# Mutating a nanobody against an EthD domain-containing protein

Target, an EthD domain-containing protein: MPLKLWISREEEAEIPNFKNHEEARKYFKERYGDAFQLSEPFKVDGEQVYSYMYIVDKEKFNEMQKYMEKHNTRLINAGDPETQGFMESYQSILIFEDGRLSITH

Starting nanobody (VHH, 115 residues): QVQLVESGGGLVQAGGSLRLSCAASGFRVGYNNMYWYRQAPGKEREWVAAILYSDSRTEYADSVKGRFTISRDNAKNTVYLQMNSLKPEDTAVYYCYVFRRRHYWGQGTQVTVSA

Predicted starting complex, target first:
């Protein structure tokens, strides 16, 4: 399957403001479909945050998932040559309860 | 600009303790998995510890489990490595690391453990 492009800073600048998490989630899901997946919700300093993955390299992402299952870990050791390309396979998108975004660039 | 600056290294006797700091800028440590690595002379860089952003779970290399503790202070945007019961084999340059579209490494801080 062909690689997808990461969301650029220019593309992010054109994303509308959202009033809450659900509105933002719908926008990304509508635009990116199955490539946009929830990783897990978490709290930072008492604030609820939703961590999403925008999968840009599905084959490498699947290899990463298999690696994590095999080693019973959620950590990718950057010093291990076996893991090359794993962390590049997706772009992190954080959505806050109030609809703010933090897209990793 | 993503920047990582380690500090707190030094010379310590075996059995002693040190606390390393990694001051981060250009991103929030609370939103990223953060790692410590080390490299001894003539050896490959090796993973030491990590702290996950999502649940603050910590993981450690077997060689340091029970002796080292990784932590973070989101208000100071800083990650720490508390190193206890130090051994001569812990002698290395210690590096802070984060992945954000690229691999970012600090410049490192030297830890030397004398017998």

Numbering is sequential along each chain and follows no antibody scheme. The target site includes strand residues F42, V44, L94 and F96, loop residues T73 to G79, helix residues M87 and E88, and W6 and H105 near the chain ends. All structures and binding effects here are computed, not measured.

Each step mutates the template, the best design so far. Mutations carry forward only when their variant becomes the new template.

## Step 1: Y31F

The Y31F variant should bind the target less tightly than the template. In CDR1, both rings rest against target V44, L94 and F96, while binder S54 loses its packing with target E40. The local contacts do not explain why removing the hydroxyl hurts.

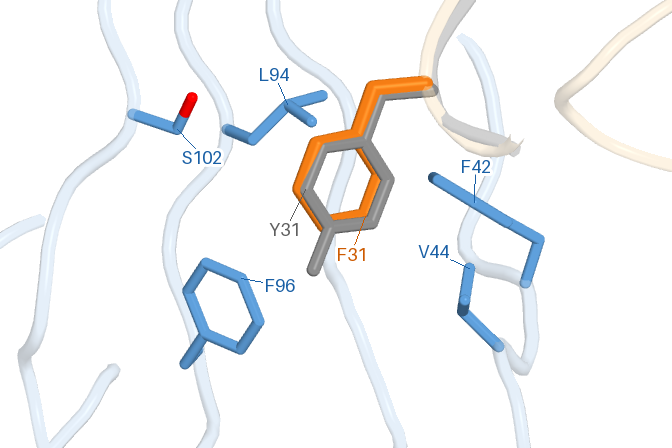
Y31F beside target V44, L94 and F96, with the old side chain gray, the new one orange and target residues blue. In every panel, a dashed line is a polar contact in that particular model; the text goes by what most predictions agree on, which may be fewer bonds.

## Step 2: R57K/E59G

With R57K/E59G, predicted affinity falls sharply. In the template's CDR2, R57 sits near the like-charged target R74, and E59 lies against target L75. The variant has no reliable pose. Lysine keeps the charge, whereas glycine removes a side chain and may loosen the backbone, but the effects cannot be separated.

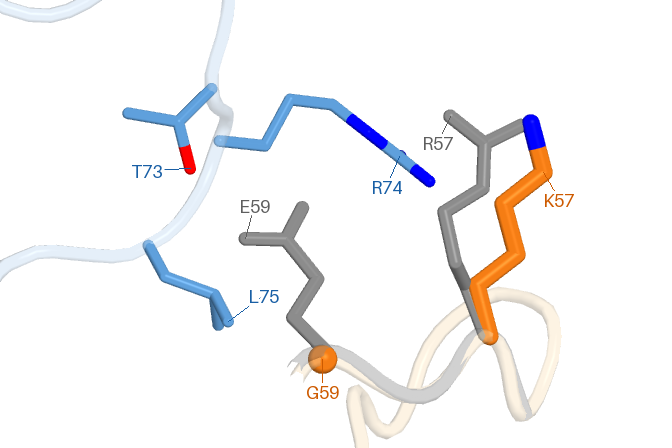
R57K/E59G laid onto the template's pose, near target T73, R74 and L75.

## Step 3: S54D

The S54D binder is a stronger predicted hit and becomes the template. In CDR2, serine's hydrogen bond to target E40 gives way to a salt bridge with target R74, and contact with target F42 remains. Binder Y35 gains a hydrogen bond to the target I76 backbone, and binder F99 reaches target W6. These gains seem to outweigh placing an acid near E40.

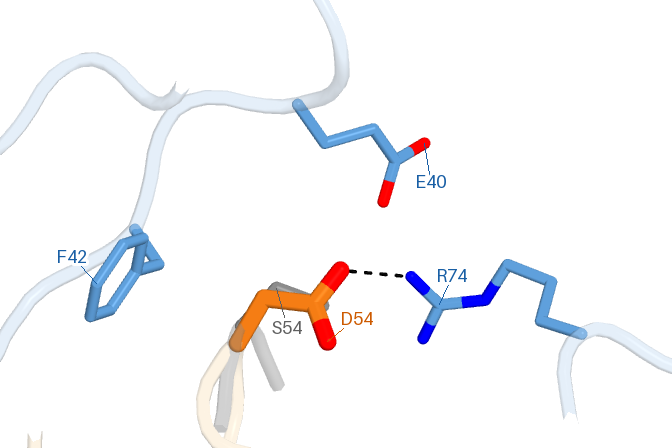
S54D among target E40, F42 and R74.

## Step 4: R28N/F99W

The modelled effect of R28N/F99W on binding is strongly detrimental. In the template, CDR1's R28 grazes target D45, and CDR3's F99 nestles against target W6, M87 and E88. The variant cannot be placed with confidence. Tryptophan may be too large, or the positive charge near D45 may be missed.

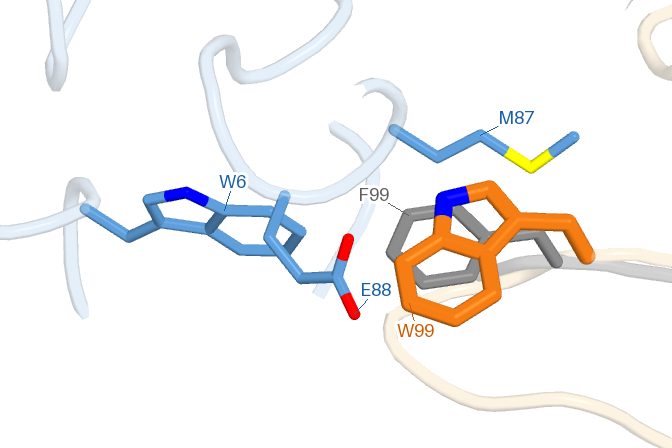
F99W beside target W6, M87 and E88.

## Step 5: R100S/R101K

The R100S/R101K variant is expected to bind less tightly than the template. In CDR3, R100 lies against target T104, whereas the short serine only brushes T104 and H105. K101 keeps arginine's contacts with target W6 and H105, and binder N74 loses packing with target D45. Reduced contact area is a plausible cause, though neither mutation is tested alone.

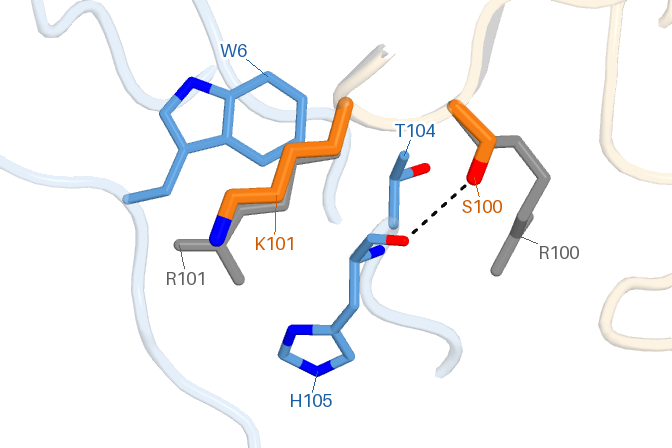
R100S/R101K near target W6, T104 and H105.

## Step 6: A50E/D54T

As a result of A50E/D54T, computed affinity drops steeply. The template's A50, in CDR2, lightly touches target L75, and its D54 pairs with target R74. No dependable pose emerges for the variant. Threonine cannot form that salt bridge, and glutamate may bring unwelcome bulk and charge beside a leucine.

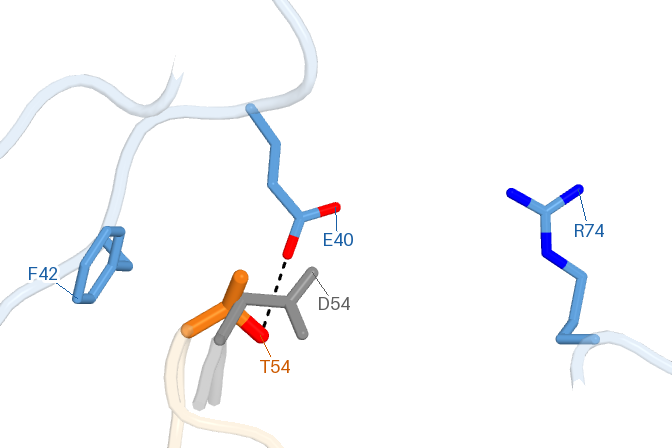
D54T near target E40, F42 and R74.

## Step 7: Y35E/D55W

Y35E/D55W gives a much weaker predicted hit. CDR1's Y35 contacts target L75 and hydrogen-bonds to the I76 backbone, while glutamate hardly reaches either. In CDR2, W55 trades aspartate's salt bridge with target R74 for contact with target F42 and K43.

Binder R57 gains a salt bridge with target E40 and binder W105 meets target A78, but binder Y37 and L52 lose their holds on target N77 and R74. A weakened grip on this target loop probably outweighs the gains.

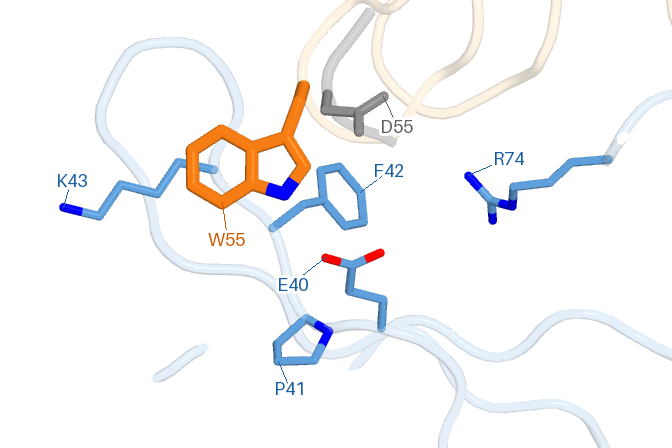
D55W near target F42, K43 and R74.

## Step 8: Y31Q

The predicted effect of Y31Q is strongly unfavorable. The template's tyrosine covers target V44, L94, F96 and S102, and with glutamine the model finds no trustworthy pose. A polar amide appears to be a poor partner for this largely hydrophobic patch.

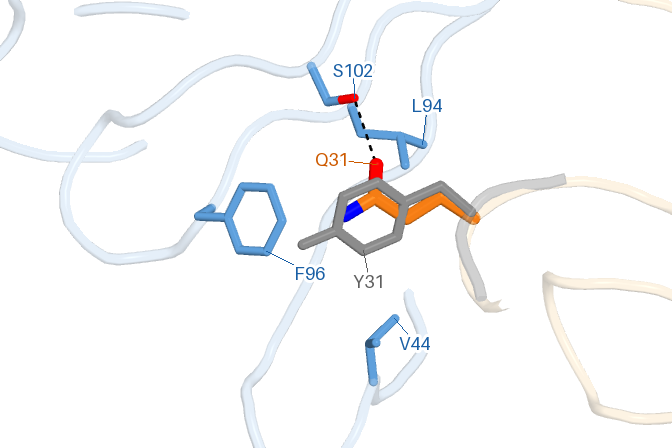
Y31Q facing target V44, L94, F96 and S102.

## Step 9: Y31L/L52F

The Y31L/L52F variant should bind more tightly and becomes the template. L31 keeps target V44 and L94, gives up F96 and S102, and picks up F42. In CDR2, F52 lies against target R74 as leucine did. Binder E59 gains a hydrogen bond to target T73, while binder Y35 loses its bond to target I76. A branched hydrophobe may fit the strands better than a ring, though F52 could also contribute.

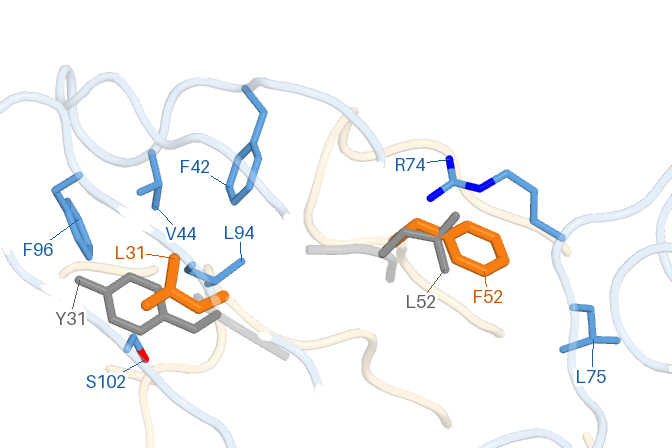
Y31L/L52F with target F42, V44, R74 and L94.

## Step 10: R57Q/F99Y

With R57Q/F99Y, predicted affinity decreases. Q57 removes the like-charge pairing with target R74 but finds no lasting partner. Y99 meets target M87 and E88 just as phenylalanine does. The contacts leave this loss unexplained.

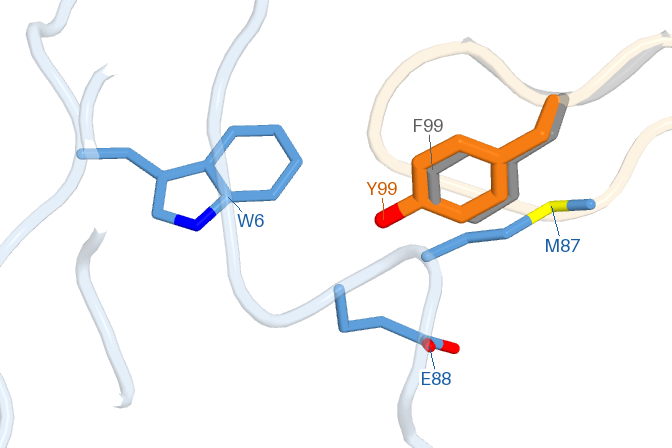
F99Y near target W6, M87 and E88.

## Step 11: L31F/E59N

The L31F/E59N binder is a far weaker hit by prediction. The template has L31 against target F42, V44 and L94, and E59 hydrogen-bonded to target T73. The variant's placement is uncertain. The rigid ring may fit poorly, or the shorter asparagine may fall short of T73.

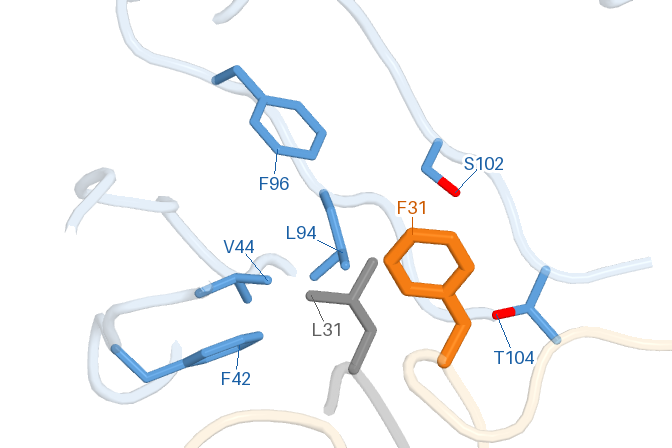
L31F facing target F42, V44, L94 and F96.

## Step 12: D55I/R101Y

The computed effect of D55I/R101Y on binding is heavily detrimental. I55 forfeits the salt bridge with target R74 and only skims it and target F42. Y101 retains contact with target W6 and H105. The lost ion pair is the visible change, but losing arginine at binder position 101 may matter too.

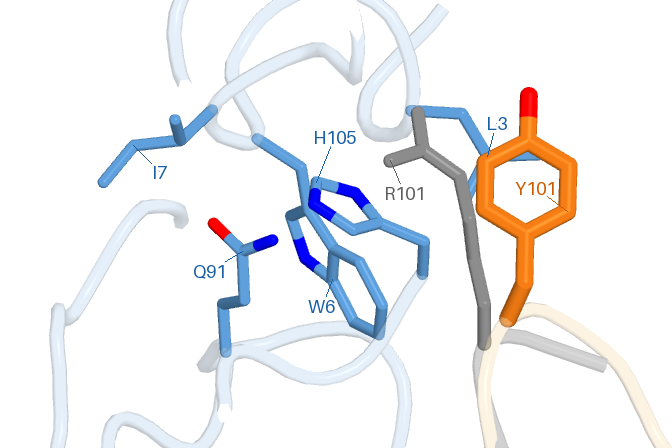
R101Y beside target W6 and H105.

## Step 13: R28H/A50Y

The R28H/A50Y variant should bind far less tightly than the template. Binder R28 now forms salt bridges with target D45 and E47, and binder A50 just reaches target L75. The variant yields no convincing pose. Mostly neutral histidine would replace those bridges poorly, and tyrosine may crowd the space around alanine.

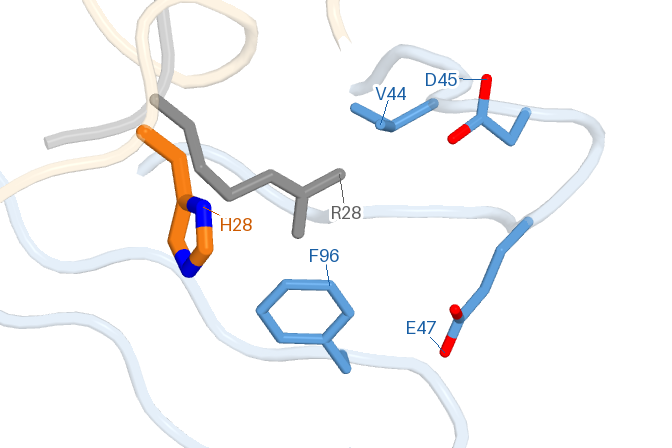
R28H near target D45 and E47.

## Step 14: Y53P/R102Y

As a result of Y53P/R102Y, predicted affinity increases, making this the new template. In CDR2, P53 keeps tyrosine's contact with target F42 but loses its hydrogen bond to target S51. CDR3 position 102 has no persistent target contact before or after.

Binder D54 and D55 lose their salt bridges with target R74, and binder E59 its bond to target T73, so these links appear dispensable here. The contacts do not account for the gain, though proline may stiffen CDR2 in a useful shape.

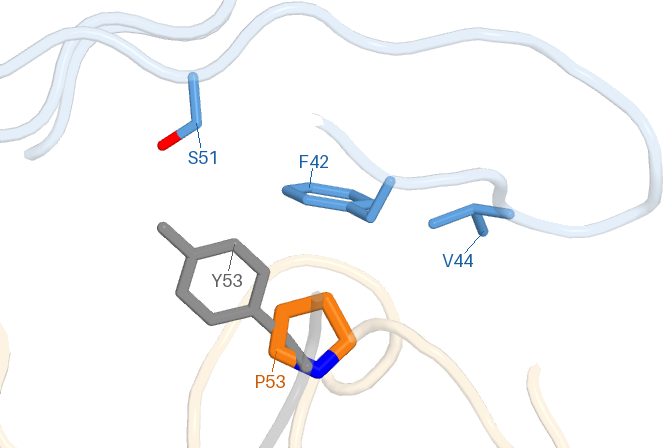
Y53P near target F42 and S51.

## Step 15: L31F/F99I

L31F/F99I makes a much weaker predicted hit. The template's L31 touches target F42, V44, L94 and F96, and its F99 touches target W6, M87 and E88. The variant has no well-defined pose. Both mutations stay hydrophobic, which suggests that shape matters at one or both positions.

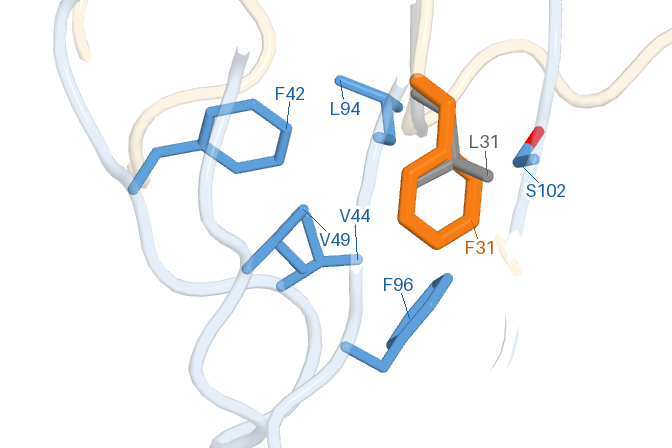
L31F laid onto the template's pose, facing target F42, V44, L94 and F96.

## Step 16: A50M

The modelled effect of A50M is sharply negative. Binder A50 has no regular target contact in this template, yet methionine leaves the complex without a credible pose. Together with the glutamate and tyrosine variants, this suggests there is room only for a small side chain.

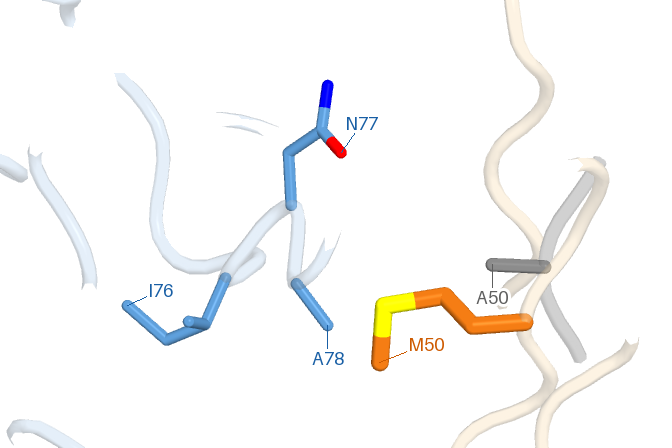
A50M near target I76, N77 and A78.

## Step 17: G30P/D54V

The G30P/D54V variant is expected to bind more tightly and becomes the template. In CDR1, P30 settles against target V44, which glycine only grazes. V54 contacts target E40 and F42, where aspartate had come to merely brush F42. Binder E59 regains its hydrogen bond to target T73. Closer packing, a stiffer CDR1 and removal of an acid near E40 could all contribute.

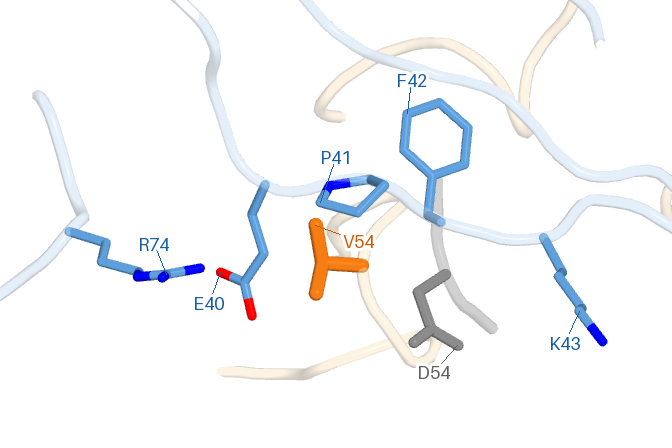
D54V beside target E40 and F42.

## Step 18: L31W/E59F

With L31W/E59F, computed affinity drops greatly, and the binder adopts a different pose. W31 keeps leucine's partners and adds a backbone hydrogen bond to target S102. F59 exchanges the bond to target T73 for contact with target M64, I76, F86 and M87. The larger rings may be incompatible with the earlier arrangement, and their new contacts do not compensate.

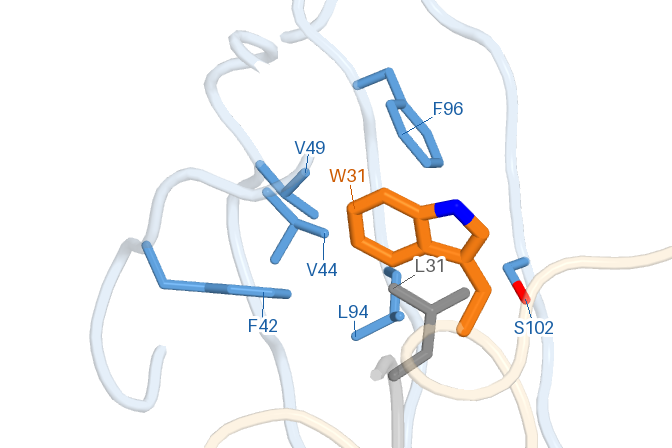
L31W with target F42, V44, L94, F96 and S102.

## Step 19: V54M/E59K

The V54M/E59K binder is a far weaker predicted hit. M54 keeps target F42 but loses E40, and K59 gives up target T73 and scarcely touches L75. Binder P30 also loses its packing with target V44. The longer methionine may shift the loops, or the charge reversal near target R74 may be costly.

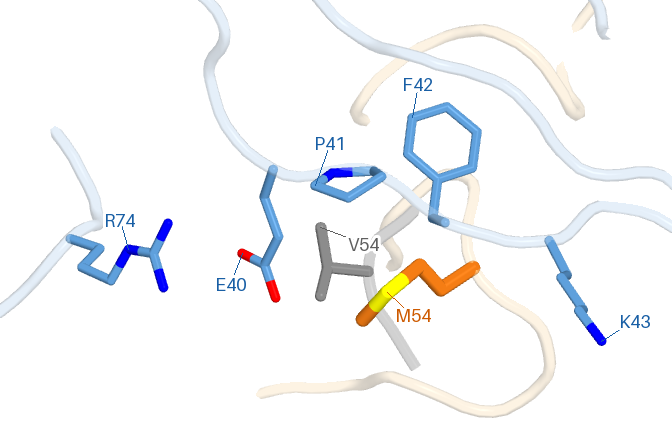
V54M near target E40 and F42.

## The final design

The best design is the step 17 template, carrying G30P/Y31L/L52F/Y53P/S54V/R102Y. It is predicted to bind far better than the start, with a confidently modelled interface.

Final sequence: QVQLVESGGGLVQAGGSLRLSCAASGFRVPLNNMYWYRQAPGKEREWVAAIFPVDSRTEYADSVKGRFTISRDNAKNTVYLQMNSLKPEDTAVYYCYVFRRYHYWGQGTQVTVSA

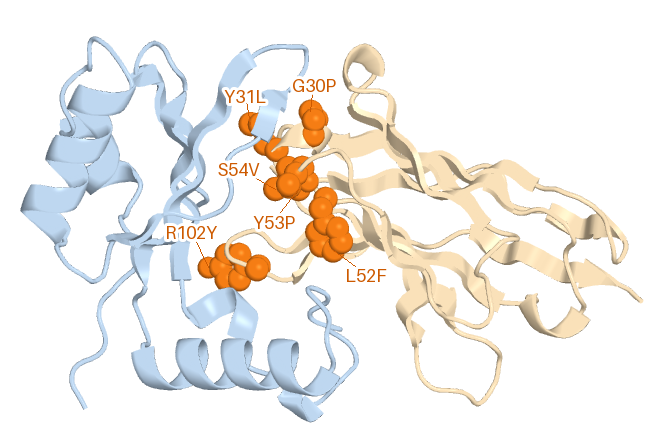
The final complex, with the target pale blue, the binder pale orange and side chains that differ from the start as orange spheres.

## What this target wants

On the target strands, the predictions favor compact nonpolar side chains: binder P30 against V44, L31 against F42, V44, L94 and F96, and P53 and V54 against F42. Each arrives with a second mutation, so individual credit is uncertain.

Along the target's T73 to A78 loop, they favor keeping binder Y35 and W47 against L75, and the hydrogen bonds from binder Y37 to N77 and A78 and from E59 to T73. Every variant replacing E59 fares much worse, although always with another mutation. Salt bridges to target R74 appear optional.

In CDR3, they favor keeping F99 against target W6, M87 and E88, with R100 and R101 lying along target T104, W6 and H105. Binder H103 and N74, never mutated, hydrogen-bond to target E88 and D45.

The predictions most clearly disfavor enlarging binder A50 or putting glutamine at binder position 31. Variants with phenylalanine or tryptophan at 31 also fare worse, so fit seems to matter more there than hydrophobic bulk.